Nanobody variants against a Turicibacter sanguinis excisionase family protein

The starting design is a 125-residue nanobody that sets its CDR2 and CDR3 loops against an excisionase family DNA-binding protein from Turicibacter sanguinis. All structures and binding outcomes here are computed predictions, and none comes from an experiment.

Target sequence: MAKVQVEIKDKKLLTVAEVSALLNISDPTIRKIIKAGDLPILRIGKNILIYAYEVDEFCKRMTHKQLDFETATWSDIDYSQIGA

Starting design: DVQLVESGGGLVQAGGSLRLSCAASGFTFSRNVMYWGRQAPGKGREWVSGIRAYRGRAAYASSVKGRFTISRDNAKNTLYLQMNNLKPEDTALYYCAKEEGGYGITTNLSDLDYWGQGTQVTVSS

Backbone model:
């Protein structure tokens, strides 16, 4: 019996755990980003799934940015403070 | 193509309330993050509030948090700002704005590509 194996990079829909692994961002942090409304999701039953396209778009949008969870806003990274 | 038209401004006494509206056209309103900004006389523009296109938290400048509420009606392509407990320092020309590309709520005014003409709010002491 043949199994269909799909690597994460080729999947259309990702679990929160797969997004966590792919982005090297903890599961609780991914869930905070979802709750803020900054990463679109879909649900099939109780499962939270993320369209892979939306993960790539999130990475592009966050480049040079920092996310403030207290205000749920994004701002430019102050590169003069990096490493201080 | 993109049009943002603010209304609802006026003269109000300190402690009073106003509700601003922004009629939007020329883009898919329901898919865009929307913002309010303002410009007081002799000052630069100030970021006031932002609201996501779909579910999620709204954001506010610290100077207005707790007094102002941003909302939207996607069926009417209209953005709102409810302003309560108004103060003389809230006197400004109020603009609605949007970013090209539409993503999370930015606090950088330079990211906002489209601005309306503004509606004047004057708060007397």
């Amino acid at each position: 019996m043949a199994k269909v194996q799909v690597e994460i990079k080729d999947k259309k829909l990702l679990t929160v755990a797969e997004v966590s692994a792919l982005l090297n961002i903890s599961d609780p942090t991914i869930r905070k980003i979802i709750k803020a409304g900054d990463l679109p999701i879909l649900r099939i039953g109780k499962n939270i799934l993320i369209y892979a396209y939306e993960v790539d778009e999130f990475c592009k949008r966050m480049t040079h940015k920092q996310l403030d969870f207290e205000t749920a806003t994004w701002s430019d990274i102050d590169y003069s403070q990096i490493g201080a | 193509d993109v049009q943002l038209v603010e209304s609802g401004g006026g003269l109000v006494q300190a402690g009073g309330s106003l509700r601003l509206s922004c009629a939007a056209s020329g883009f898919t309103f329901s898919r865009n993050v929307m913002y309010w900004g303002r410009q007081a006389p002799g000052k630069g523009r100030e970021w006031v509030s932002g609201i996501r296109a779909y579910r999620g938290r709204a954001a506010y400048a610290s100077s207005v948090k707790g007094r102002f509420t941003i909302s939207r009606d996607n069926a009417k392509n209209t953005l709102y700002l409810q302003m309560n407990n108004l103060k003389p320092e809230d006197t400004a020309l109020y603009y609605c704005a949007k970013e090209e590309g539409g993503y999370g709520i930015t606090t950088n005014l330079s990211d906002l590509d489209y601005w309306g003409q503004g509606t004047q709010v004057t708060v007397s002491s």

Residues are numbered sequentially along each chain, not by an antibody scheme. In CDR2, binder R52 forms a salt bridge with target D38, while binder R57 hydrogen-bonds to the target backbone. In CDR3, binder Y103 rests against target R61, and binder I105 and T107 pair backbone to backbone with target W74, in a strand. Binder N108 hydrogen-bonds to target D76, and binder D111 forms a salt bridge with target K65.

Each variant changes the binder and is compared with the reference, the best design so far, which at first is the starting design.

1. Q: True or false: R to N at position 52 would boost affinity. A: False; predicted affinity goes down. Besides its salt bridge, the arginine hydrogen-bonds to the backbone of target A36 and A72. The variant cannot be placed reliably, but a short, neutral asparagine probably lacks the reach and charge to replace it.

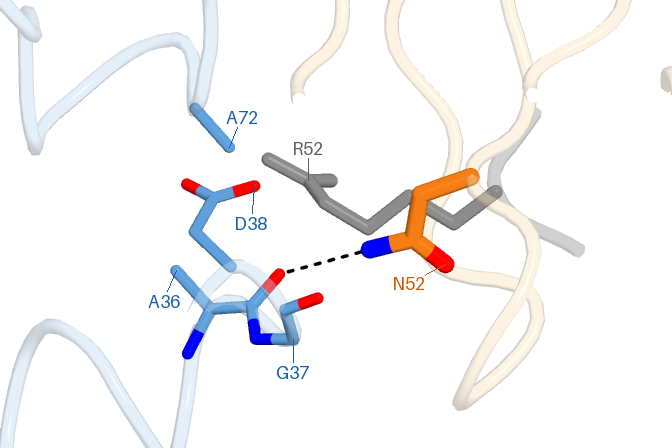
R to N at position 52, with the old side chain gray, the new one orange, and target A36, G37, D38 and A72 blue. Dashes in these pictures mark polar contacts in a single prediction; the discussion ignores those that don't recur across predictions.

2. Q: Does G to V at position 56 strengthen binding? A: No, modelled binding gets weaker. The glycine only grazes target K35, A36 and G37, where a helix ends. Valine may crowd this spot or strain the binder's loop, though its placement is uncertain.

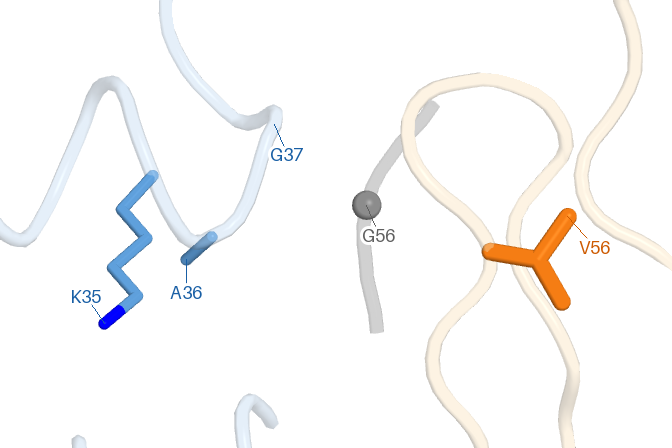
G to V at position 56, beside target K35, A36 and G37.

3. Q: Which way does affinity shift with G to L at position 56 and Y to A at position 103? A: Downward; it is predicted to drop. Leucine adds bulk near target A36, and alanine removes the ring that lies against target R61. No dependable pose emerges, and either change could be responsible.

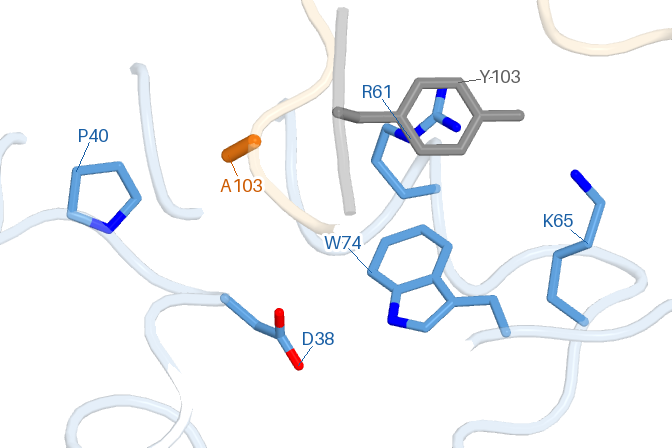
Y to A at position 103, with target D38, P40 and R61.

4. Q: True or false: R to T at position 52 with Y to T at position 103 would raise affinity. A: False; computed affinity falls. Threonine cannot form the salt bridge to target D38 and offers target R61 less surface than tyrosine does. The new contacts are unresolved, and the two effects cannot be separated.

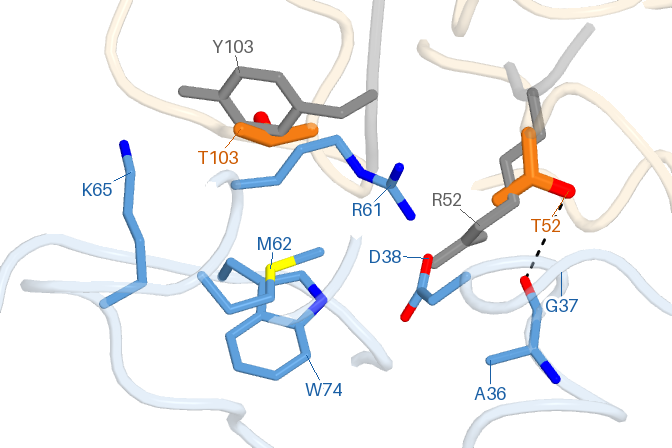
R to T at position 52 and Y to T at position 103, with target A36, D38 and R61.

5. Q: Does I to K at position 105 tighten binding? A: No, binding is expected to weaken. The isoleucine lies against target T73 while its backbone pairs with target W74. The variant has no trustworthy pose, but a flexible, charged side chain plausibly suits this close pairing poorly.

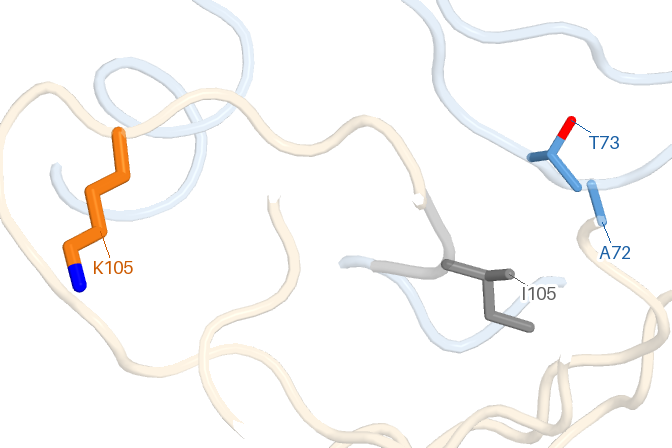
I to K at position 105, overlaid on the reference pose, near target A72 and T73.

6. Q: In which direction does N to H at position 108 move affinity? A: Downward, according to the prediction. The asparagine hydrogen-bonds to target D76. Histidine can also donate a hydrogen bond, so the trouble may be the size of its ring, although the modelled complex is too uncertain to confirm this.

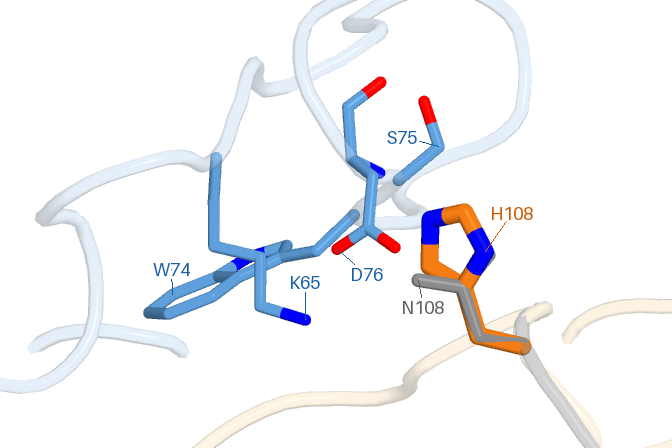
N to H at position 108, overlaid on the reference pose, near target K65, S75 and D76.

7. Q: True or false: R to N at position 57 would improve affinity. A: False; predicted affinity declines. Binder R57 pairs its backbone with target A36, hydrogen-bonds to the backbone of target F69 and E70, and leans on target A72. Asparagine's contacts cannot be assigned, but it probably offers too little reach or nonpolar surface.

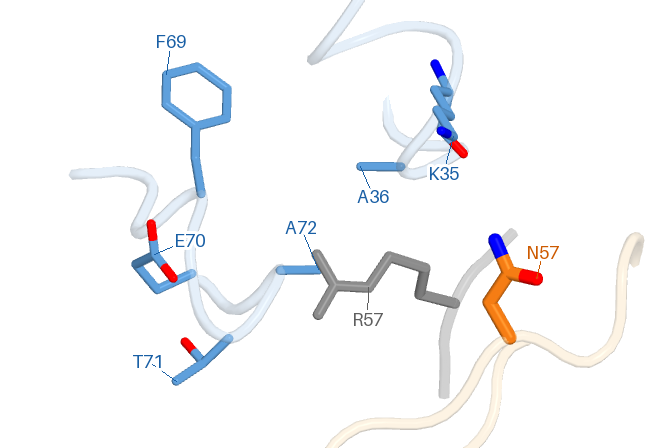
R to N at position 57, with target A36, F69, E70 and A72.

8. Q: Does T to H at position 107 with N to Y at position 108 strengthen binding? A: No, computed binding is weaker. In the reference, these two compact residues engage target T73, W74 and D76. Two rings may be too bulky along that strand, but no reliable pose shows what each does.

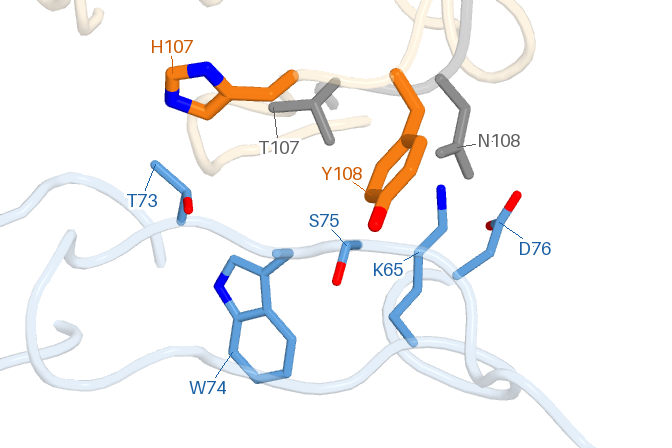
T to H at position 107 and N to Y at position 108, along target T73 to D76.

9. Q: Which way do R to T at position 55 and N to S at position 108 shift affinity? A: Upward; predicted affinity rises, and this variant becomes the reference. Where the arginine only brushes target A36 and G37, threonine nestles against both and hydrogen-bonds to the A36 backbone. Serine keeps the bond to target D76. Binder W47 gains contact with target T73, while binder R57 loses its hydrogen bonds to the target backbone. A short hydroxyl side chain seems well suited to the exposed backbone at a helix end, but neither change can be credited alone.

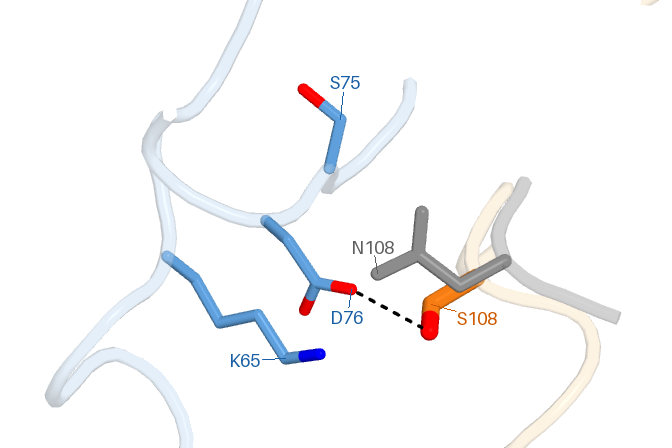
N to S at position 108, with target K65, S75 and D76.

10. Q: True or false: R to I at position 57 would boost affinity. A: True, modelled affinity goes up, and the change is carried forward. In the reference, the arginine now touches target A36 and sits near the like charge of target K35. Isoleucine keeps the A36 contact and presumably relieves the repulsion. Elsewhere, binder R52 settles against target A72, and binder I105 loses contact with target T73.

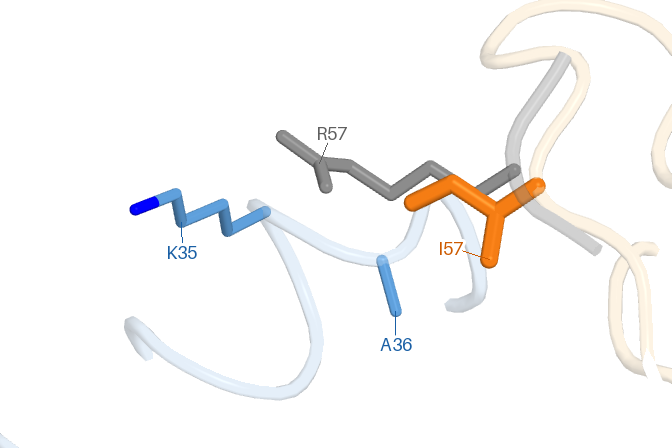
R to I at position 57, beside target K35 and A36.

11. Q: Does T to P at position 55 strengthen binding? A: No, predicted binding gets much weaker. The threonine touches target A36 and hydrogen-bonds to its backbone. Proline has no hydrogen-bond donor and restricts the loop, a likely explanation even though the variant's pose is unsettled.

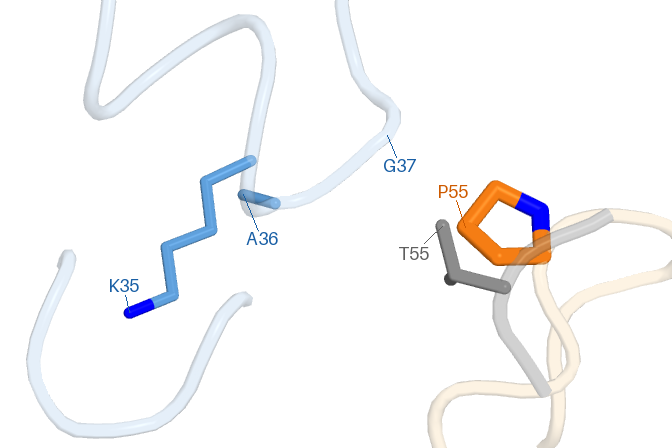
T to P at position 55, beside target K35, A36 and G37.

12. Q: In which direction does Y to S at position 103 move affinity? A: Downward; it is expected to fall. In this reference the tyrosine lies across target D38 and P40. Serine still touches D38 and adds hydrogen bonds to its backbone and to target R61, while binder I105 regains target T73. The P40 contact is lost, however, which suggests that the ring's broad surface is worth more than the new polar bonds.

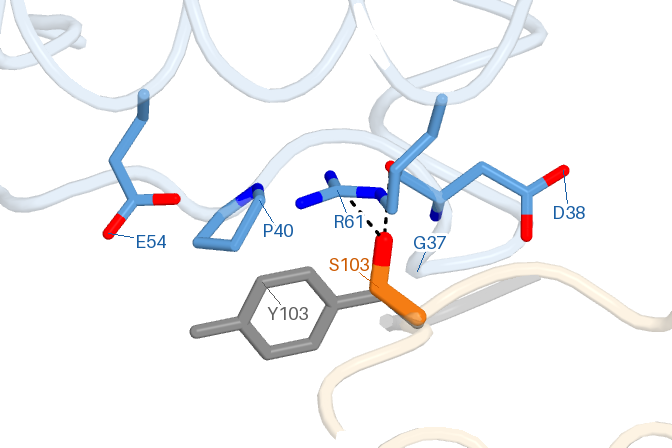
Y to S at position 103, with target D38, P40 and R61.

13. Q: True or false: T to N at position 55 would raise affinity. A: False; computed affinity drops sharply. Asparagine loses the hydrogen bond to target A36 and only skims the helix end. Binder W47, R52 and I57 lose their packing against target T73, A72 and A36 respectively, although binder I105 regains T73. Polarity alone is apparently no substitute for threonine's shape.

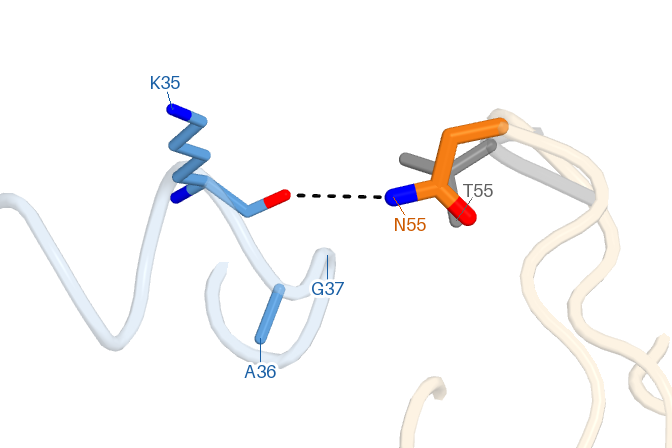
T to N at position 55, near target K35, A36 and G37.

14. Q: Does I to T at position 57 with I to L at position 105 tighten binding? A: No, modelled binding is far weaker. Threonine offers target A36 less nonpolar surface, and leucine lacks the beta-branching that may help the backbone pair with target W74. Both explanations are tentative, since the changes come together and yield no credible pose.

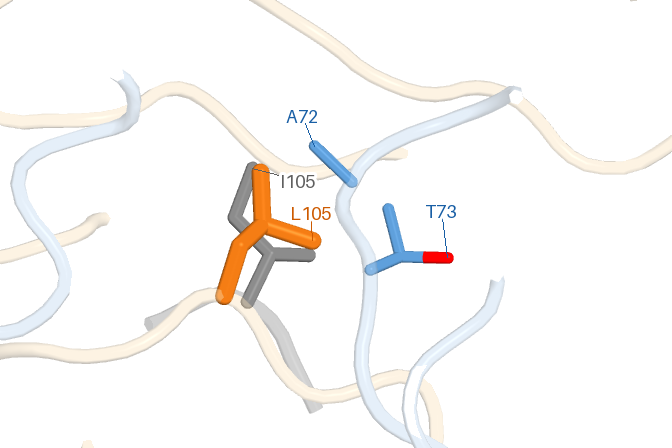
I to L at position 105, near target A72 and T73.

15. Q: Which way does affinity shift with R to N at position 52 and G to A at position 102? A: Downward; the predicted drop is large. Asparagine gives up the salt bridge to target D38 and the hydrogen bonds to target A36 and A72. Alanine, like glycine, hardly reaches target R61. Binder T55 lets go of A36, and target T73 trades binder W47 for I105. Variant 1 points toward position 52, though the alanine may contribute.

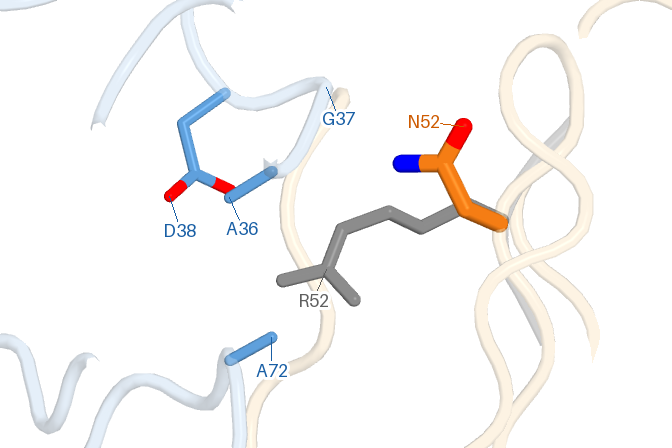
R to N at position 52, with target A36, G37, D38 and A72.

16. Q: True or false: I to W at position 57 with T to Q at position 107 would improve affinity. A: False; computed affinity falls steeply. Tryptophan still rests on target A36. Glutamine keeps the backbone pairing with target W74 but exchanges threonine's additional hydrogen bond there for one to target T73, which binder I105 also touches again. These modest differences do not explain so large a loss.

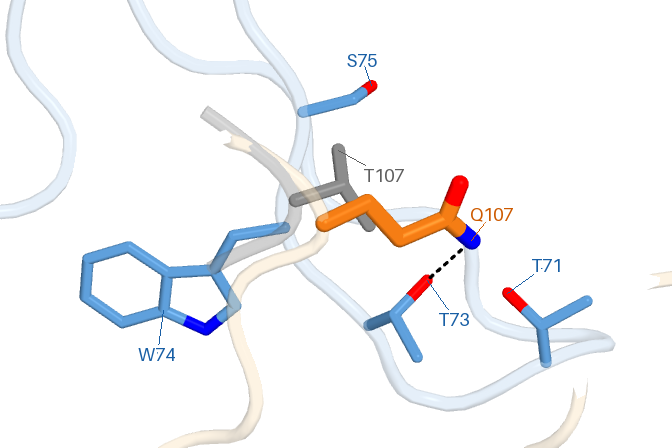
T to Q at position 107, with target T71, T73, W74 and S75.

17. Q: Does I to F at position 105 strengthen binding? A: No, binding is predicted to be much weaker. In the reference, this residue contributes backbone pairing with target W74. The variant cannot be positioned with confidence, but a bulky ring might keep the two backbones apart.

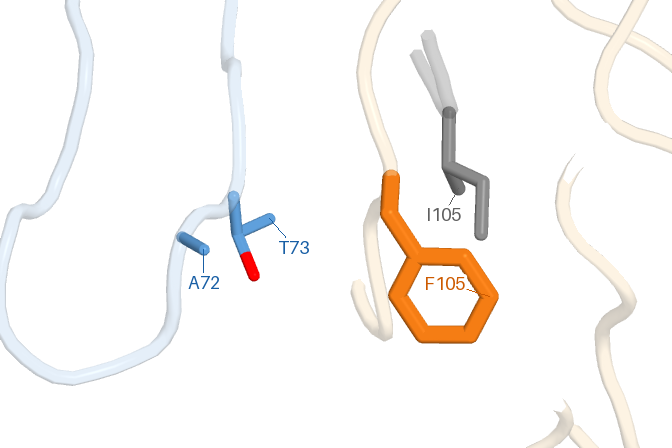
I to F at position 105, near target A72 and T73.

18. Q: In which direction does G to A at position 104 move affinity? A: Upward; modelled affinity rises, and the change is kept. Glycine scarcely meets target D38 and W74, whereas alanine fits against both, its methyl group apparently filling a small gap. Binder Y103 gains packing and a hydrogen bond with target E54, and binder I105 replaces W47 against target T73.

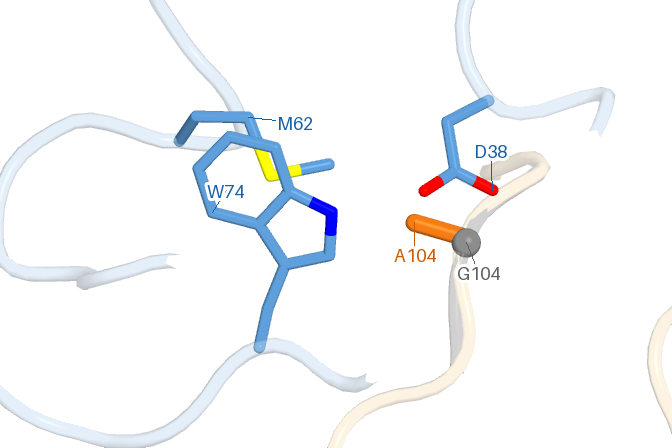
G to A at position 104, with target D38, M62 and W74.

The best design overall is variant 18, which is predicted to bind far better than the start and has a confidently modelled interface. It carries R to T at position 55, R to I at position 57, G to A at position 104 and N to S at position 108.

Final design: DVQLVESGGGLVQAGGSLRLSCAASGFTFSRNVMYWGRQAPGKGREWVSGIRAYTGIAAYASSVKGRFTISRDNAKNTLYLQMNNLKPEDTALYYCAKEEGGYAITTSLSDLDYWGQGTQVTVSS

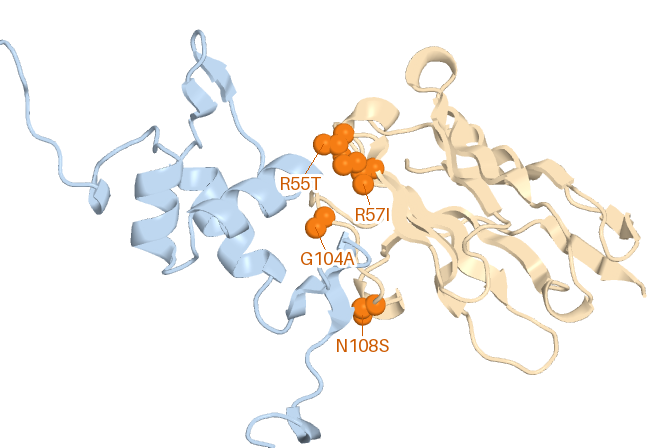
The whole final complex, with the target pale blue, the binder pale orange and the side chains that differ from the start as orange spheres.

At the target's helix end and loop, K35 to D38, the predictions favor a binder with arginine at position 52 for the salt bridge and backbone bonds, threonine at 55 for a close hydrogen bond, glycine at 56, and compact, nonpolar isoleucine at 57. Around target D38, P40, E54 and R61, they favor tyrosine at binder position 103, with alanine beside it at 104. Along the target strand, they favor beta-branched isoleucine and threonine at binder positions 105 and 107, and a small hydrogen-bond donor at 108 facing target D76, though position 107 is never varied alone.

The predictions argue against shortening binder R52 or Y103, placing proline or asparagine at 55, adding bulk at 56 or 108, or putting lysine or phenylalanine at 105. They also disfavor a positive charge left close to target K35.